The target was a YmaF family protein from Bacillaceae.

Target sequence: MLIPIGTVKPHHSHRFFARTTLVKGHYHYIEGFTKTVNGNGLDGHVHAFQGITSNQGKHYHRFYSVTGPAIPLGDGGHYHEISDRTYYNYDEPLELLYGGVQYAANERPKHDHQFKGITYEAVGYDPYYERIFS

Starting nanobody, numbered sequentially along the chain: QVQLQESGGGLVQAGGSLRLSCAASGNVSGILMMGWYRQAPGKERELVAGITHRGRIFYADSVKGRFTISRDNAKNTVYLQMNSLKPEDTAVYYCAVLAIGIRNPDDVEDYWGQGTQVTVSS

Modelled complex:
């Protein structure tokens, strides 16, 4: 019996938390929960995840990525690796938004950060865990 | 909606090679990952190889060094070059696509090909 990927409503997510690389004298944190998927530690499923970094020095970055495939744990649970880079910096609004305020062109140069880590264990229902390992 | 067209596969002697391809069409702008899963009789479906929209590549340990996944972005097509094939590679191979949902970008949808049989005889 198989758990079909994408044919049943997703049941679980994973929390993630990581610090980005230090770039131009600063770093950010990424944290959140992956999109949900109906899968288990044996099927190689992946999760999309997205968010914004912590705000540091009046800017942040967006990220939208995909985890590595499920890695089984000995207790029937699983986790995933994360490894990617953020989008470029989102600074506070330029003159084009409100009030005519303008940042200097090179005050915060265009940059991004890398991040790497693993997720926490699944949160939510894992139907194969109950049927295979219970 | 994303439509998948698979080709390749078939019967091959151990040590031989095959090349699978999968072309995605339709609403392809939200694709996050393309790849291949396989399922042998009596076994769970497992990842073989995947490539993300940013070019990160994953392989199952059992195929590393023998299989190579690549992508032609202009054609939204992923290829799986399978070398040094073994009888244990015998399975139905499914193209899979993970994409941002069309109606709600907070949703993620997966699309599956119909599957193509790969049989490796000893």
């Amino acid at each position: 019996m198989l758990i079909p990927i994408g044919t049943v409503k997703p049941h679980h997510s994973h929390r993630f938390f990581a610090r980005t690389t230090l770039v131009k004298g600063h770093y950010h944190y990424i944290e959140g929960f992956t999109k949900t998927v109906n899968g288990n530690g044996l099927d190689g499923h992946v999760h999309a995840f997205q968010g914004i970094t912590s705000n540091q020095g009046k800017h942040y970055h967006r990220f939208y990525s995909v985890t590595g495939p499920a890695i089984p744990l000995g207790d029937g649970g699983h986790y995933h690796e994360i490894s990617d880079r953020t989008y470029y910096n989102y600074d506070e609004p330029l003159e084009l938004l409100y009030g005519g305020v303008q940042y200097a062109a090179n005050e915060r140069p265009k940059h991004d950060h890398q991040f790497k880590g693993i997720t926490y264990e699944a949160v939510g229902y894992d139907p194969y865990y109950e049927r295979i390992f219970s | 909606q994303v439509q998948l067209q698979e080709s390749g596969g078939g019967l091959v002697q151990a040590g031989g090679s095959l090349r699978l391809s999968c072309a995605a069409s339709g609403n392809v702008s939200g694709i996050l990952m393309m790849g291949w899963y396989r399922q042998a009789p009596g076994k769970e479906r497992e990842l073989v190889a995947g490539i993300t929209h940013r070019g990160r590549i994953f392989y199952a340990d059992s195929v590393k060094g023998r299989f190579t996944i690549s992508r032609d972005n202009a054609k939204n097509t992923v290829y799986l070059q399978m070398n040094s094939l073994k009888p244990e590679d015998t399975a139905v191979y499914y193209c899979a696509v993970l994409a941002i949902g069309i109606r709600n970008p907070d949703d993620v949808e997966d699309y599956w090909g119909q599957g193509t049989q790969v049989t490796v005889s000893s």

All structures and binding outcomes described here were computed, not measured in experiments.

The first trial was M33Y/R54N/A99V/P105I. In CDR1, M33 rested on target V46, and in CDR2, R54 formed a salt bridge with target D84 and lay against Y87. In CDR3, A99 had no consistent contact and P105 grazed target Y64. The set was predicted to strengthen binding and was carried forward. Y33 covered both target V46 and V66, I105 met target Y64, and N54 hydrogen-bonded to target D84 and the S83 backbone. Binder T52 also reached V66, and binder H53 hydrogen-bonded to D84. Fuller nonpolar coverage and the new hydrogen bonds may both have helped, but no substitution was isolated.

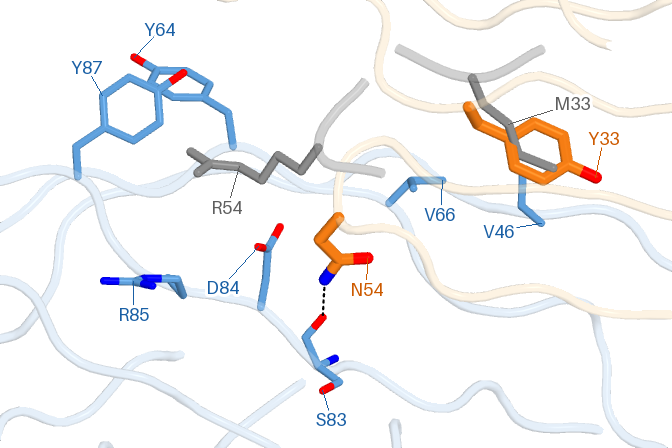
R54N and M33Y, with old side chains in gray, new ones in orange, and target residues including V46, V66, S83 and D84 in blue. Only one of the repeated predictions is pictured each time, with dashes for its possible hydrogen bonds; the discussion ignores those that don't recur across predictions.

Trial 2, F58T, replaced a CDR2 ring that lay across target loop residues G68 and P69. Predicted binding weakened sharply. T58 kept only P69, while binder T52 and N54 lost their packing against V66 and D84. Glycine leaves the backbone exposed, and a flat ring probably covered it better than a short, branched threonine could.

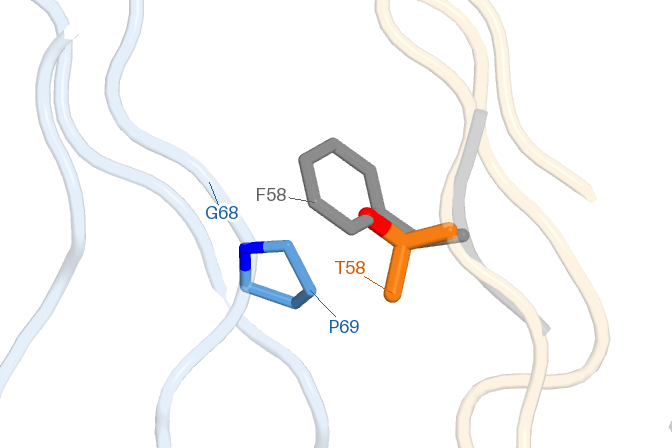
F58T beside target G68 and P69.

Y33Q/I100R/V108S came in trial 3. Y33 had covered target V46 and V66, while in CDR3, I100 touched target Y64 and V108 touched target K35 and A48. The combination was predicted to weaken binding greatly. The nanobody could not be placed reliably, so there were no new contacts to interpret. Putting polar side chains against a largely nonpolar surface was a plausible cause.

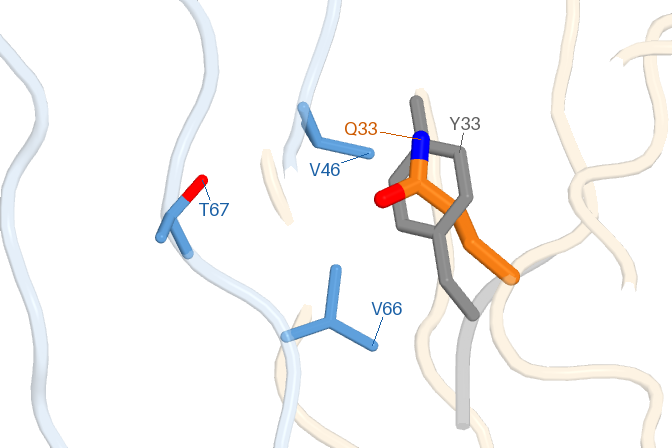
Y33Q with target V46, V66 and T67.

Trial 4 made V28I, at a CDR1 position with no lasting target contact. This substitution was predicted to strengthen binding and joined the best design so far. I28 made no lasting contact either, so the contacts did not explain the gain.

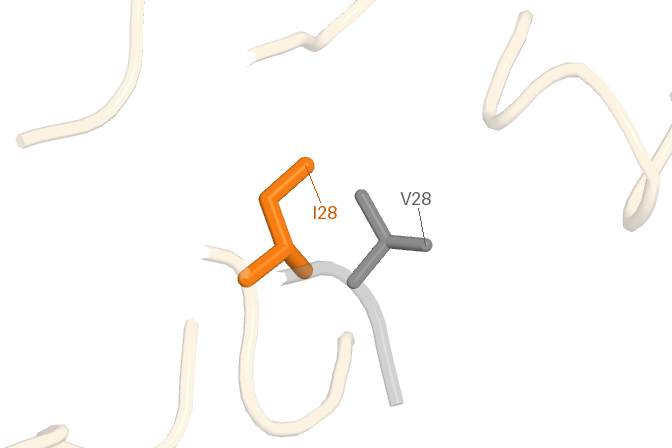
V28I, with no target residue near enough to draw.

Trial 5 combined L32D/N54R/F58I/D106N. L32 in CDR1 had leaned on target Y64, N54 hydrogen-bonded to target S83 and D84, and F58 covered target G68 and P69. D106 in CDR3 hydrogen-bonded to target Q50 and, through its own backbone, K35. Binding was predicted to weaken severely, and no dependable pose emerged. Placing a charge against Y64 or removing the ring could have been costly, but the effects were inseparable.

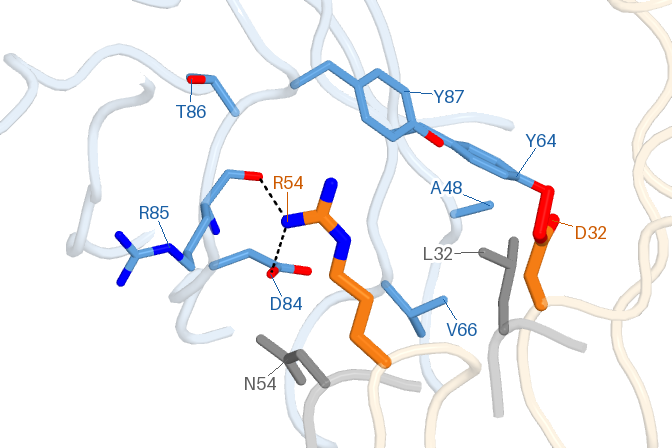
N54R and L32D with target residues including Y64, V66, D84 and Y87.

In trial 6, Y33S changed only the tyrosine spanning target V46 and V66. The modelled result was much weaker binding. S33 merely brushed V66, and new contacts from framework E44 and L47 to target N40, D43 and G44 did not compensate. Serine was probably too small to cover the two valines.

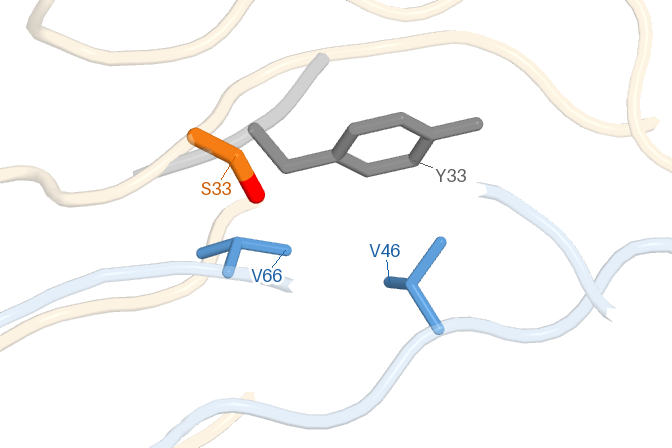
Y33S beside target V46 and V66.

Trial 7 introduced R56S/F58G/I105R/D107L. R56 in CDR2 had formed a salt bridge with target E81 and touched S83, and F58 lay on target G68 and P69. In CDR3, the I105 backbone hydrogen-bonded to target Y64, which D107 grazed. Together these were predicted to weaken binding markedly. S56 and G58 hardly reached the target and L107 had no regular contact, though R105 kept the backbone bond. The nanobody shifted, breaking the hydrogen bond from framework Y37 to the target G44 backbone. Removing two large CDR2 side chains may have left it poorly supported.

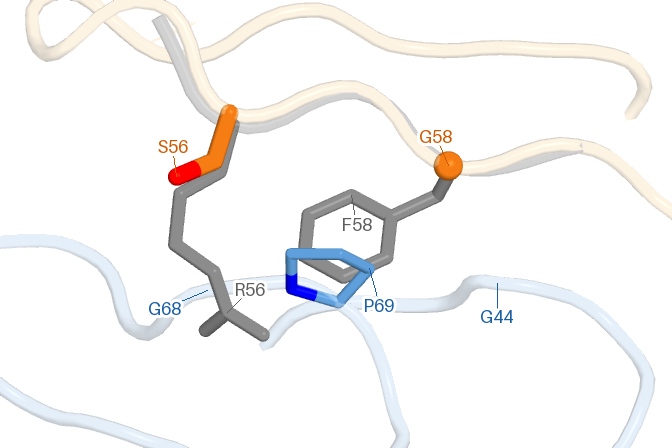
R56S and F58G in superimposed binders, near target G44, G68 and P69.

Trial 8, F58K, exchanged the ring over target G68 and P69 for a flexible, charged chain. It was predicted to weaken binding substantially. K58 touched target G44 and P69 in a shifted pose, and binder Y37 and N54 lost their hydrogen bonds to G44 and D84. Length alone apparently could not replace a flat ring.

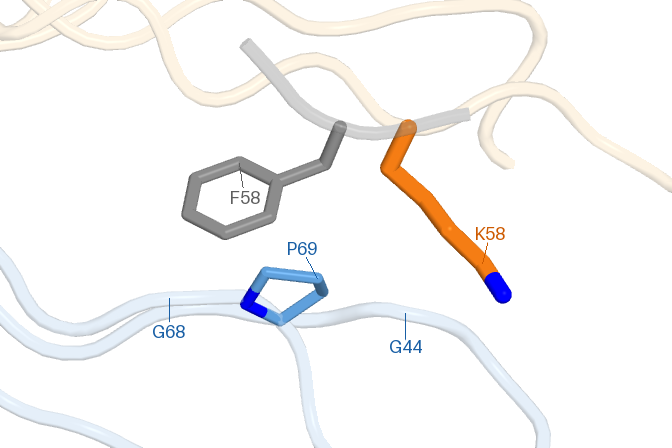
F58K with target G44, G68 and P69.

N54I/F58S/D106R, in trial 9, altered the residues that met target S83 and D84, G68 and P69, and K35 and Q50, respectively. Computed binding weakened steeply, and the pose was uncertain. Isoleucine has no side-chain hydrogen-bonding groups, serine offers little surface, and arginine reverses aspartate's charge, so any of them might have contributed.

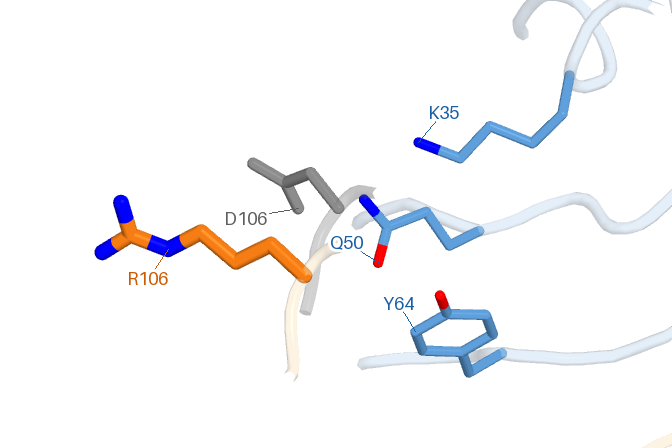
D106R overlaid on the earlier pose, with target K35, Q50 and Y64.

Trial 10 made Y33D/F58I/L98D/V108T. Y33 had covered target V46 and V66, and F58 target G68 and P69. In CDR3, L98 skimmed target V46, A48 and V66, and V108 rested on A48. This variant was predicted to weaken binding heavily. No reliable arrangement was found, perhaps because two aspartates would have had to shed water against valines and alanine, which offer no compensating charge.

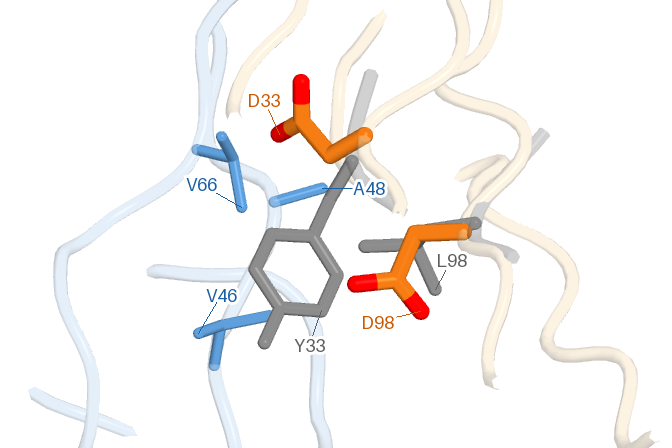
Y33D and L98D overlaid on the earlier pose, with target V46, A48 and V66.

Trial 11 changed CDR2 through T52A/R56I/F58Y. T52 had touched target V66, R56 met target E81 and S83, and F58 covered target G68 and P69. The substitutions were predicted to strengthen binding, and all three passed into the best design so far. Y58 kept both ring contacts, I56 rested on S83 without the salt bridge, A52 only grazed V66, and binder L32 gained target S65. Tyrosine presumably preserved the flat fit, although the source of the gain remained unresolved.

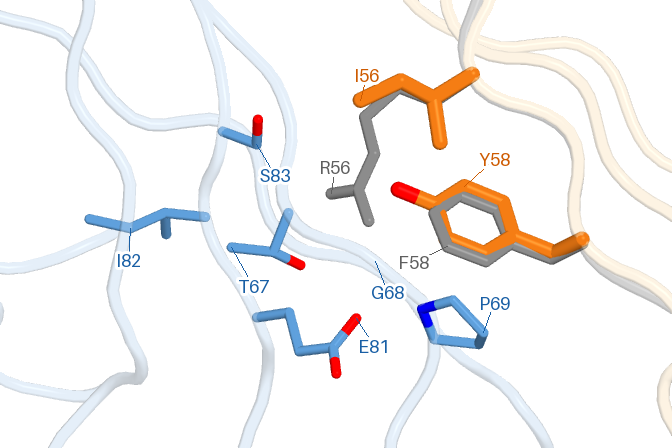
F58Y and R56I with target residues including G68, P69, E81 and S83.

Trial 12 was L32T/Y58L/I105L/D106Y. L32 had touched target Y64 and S65, Y58 target G68 and P69, I105 target Y64, and D106 target K35 and Q50. A large weakening of binding was predicted. The nanobody adopted a different pose, with L58 on target I3 and V46, and T32, L105 and Y106 hydrogen-bonding to target Y64, R62 and Q50, respectively. Losing the ring may have encouraged the move, but the other substitutions could have too.

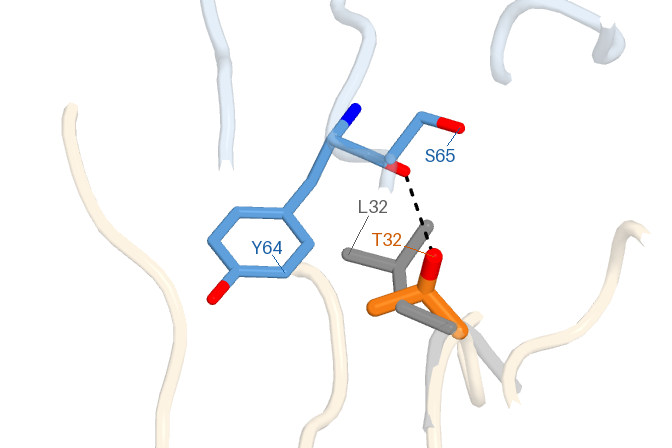
L32T in superimposed binders, beside target Y64 and S65.

In trial 13, Y58D put an acid in place of the ring on target G68 and P69. That alone was predicted to weaken binding greatly, and it left no trustworthy pose. A short, charged side chain seemed poorly suited to covering glycine and proline.

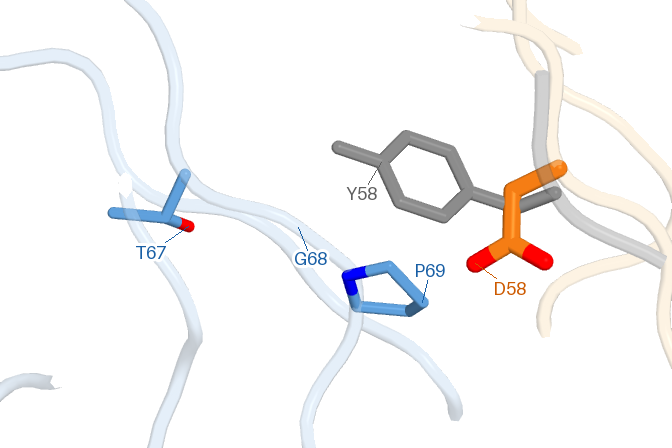
Y58D with target T67, G68 and P69.

Trial 14, Y58N, replaced the same ring on target G68 and P69 with a neutral amide. Predicted binding again weakened sharply. In a shifted pose, N58 lay against target V46, and binder Y37 lost its hold on target G44. Since a neutral residue also fared badly, the missing ring was a likelier explanation than charge alone.

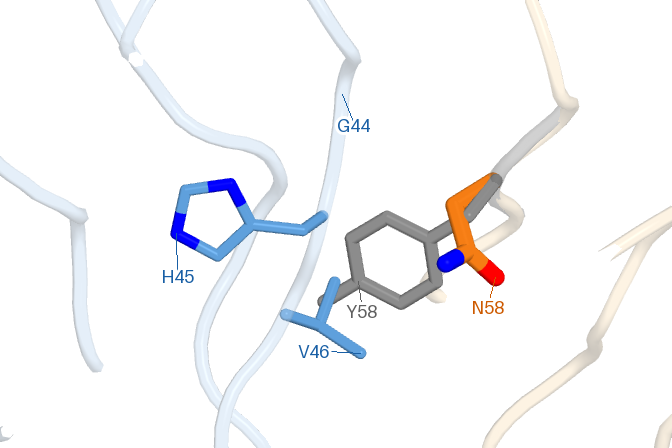
Y58N in superimposed binders, near target G44, H45 and V46.

Trial 15 made Y33E at the tyrosine covering target V46 and V66. Glutamate was predicted to weaken binding severely, and the nanobody's placement became uncertain. Taken with Y33S, this suggested that the valines favored a broad, largely nonpolar partner over a small or charged one.

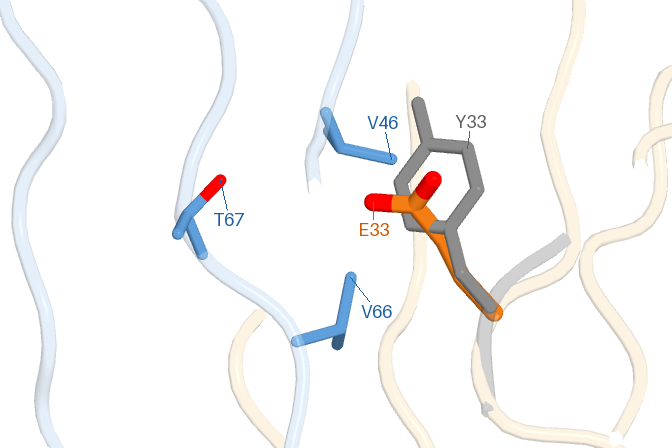
Y33E overlaid on the earlier pose, with target V46, V66 and T67.

L32N/Y58R/I100P followed in trial 16. L32 and I100 had both touched target Y64, L32 also met S65, and Y58 covered target G68 and P69. The prediction was far weaker binding, with no well-defined pose. Besides removing the ring, the set may have stripped nonpolar cover from Y64, and proline could have distorted CDR3.

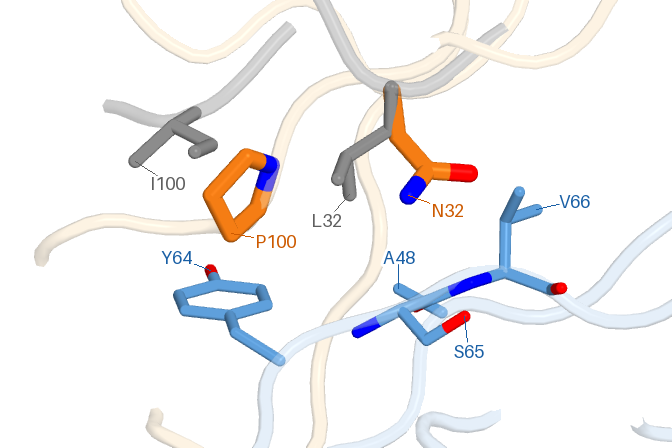
L32N and I100P overlaid on the earlier pose, with target A48, Y64, S65 and V66.

Trial 17, V108A, shortened a CDR3 side chain resting on target A48 and Y64. Predicted binding was essentially unchanged, and the best design so far kept its valine. A108 only brushed target K35, A48 and Y64, while binder L98 settled against target V66. Either the valine contributed little or the new contact offset its loss.

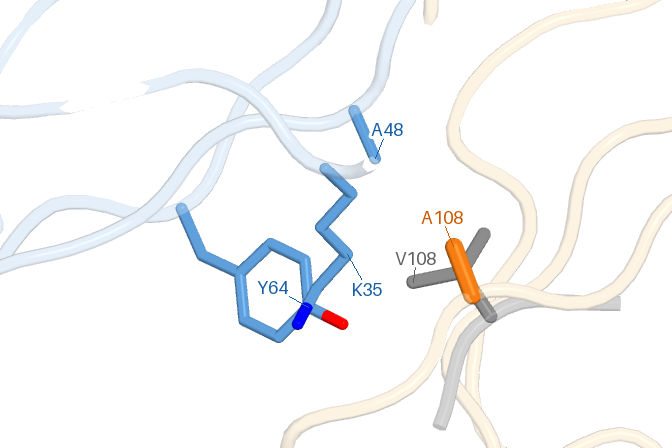
V108A beside target K35, A48 and Y64.

Trial 18 combined L32I/Y58S/D107Y. L32 had lain on target Y64 and S65, Y58 on target G68 and P69, and D107 had skimmed target Y64. These substitutions were predicted to weaken binding by a wide margin. I32 added target V66 and S58 hydrogen-bonded to the target G44 backbone, while Y107 grazed target Q50. However, the pose shifted, separating binder Y37 from G44 and binder L47 from P69. The resemblance to F58K and Y58N suggested, without isolating it, a cost from losing the ring.

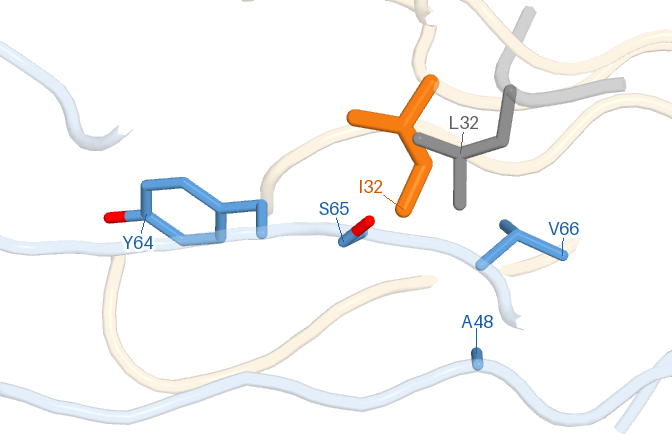
L32I with target A48, Y64, S65 and V66.

The best design overall came from trial 11 and carried V28I/M33Y/T52A/R54N/R56I/F58Y/A99V/P105I. Together these were predicted to strengthen binding greatly over the starting nanobody, with a confidently modelled interface.

Final sequence: QVQLQESGGGLVQAGGSLRLSCAASGNISGILYMGWYRQAPGKERELVAGIAHNGIIYYADSVKGRFTISRDNAKNTVYLQMNSLKPEDTAVYYCAVLVIGIRNIDDVEDYWGQGTQVTVSS

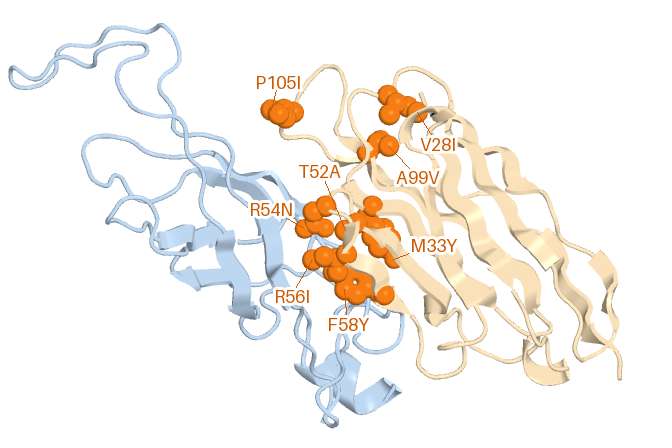
The whole final complex, with the target in pale blue, the binder in pale orange, and side chains that differ from the start as orange spheres.

Against this target, the predictions most clearly favored two aromatic residues on the binder: tyrosine at 33 over target V46 and V66, and phenylalanine or tyrosine at 58 over target G68 and P69. Around them, the favored design placed nonpolar L32, I100 and I105 against target Y64, I56 against target S83, and framework L47 against target P69. Its hydrogen bonds ran from Y37 to the target G44 backbone, from H53 and N54 to target D84, from N54 to the target S83 backbone, and from D106 to target K35 and Q50. These surrounding positions were never varied alone, so their preferences were less certain. Position 108 tolerated alanine, and the design improved without either CDR2 arginine's salt bridge.

The predictions disfavored small polar or acidic residues at 33 and every nonaromatic replacement tried at 58. Combinations that put charged or polar side chains at 32, 98 or 100 also fared poorly, though each removed one of the rings as well. Above all, they favored keeping both rings seated, since new contacts elsewhere never made up for losing either.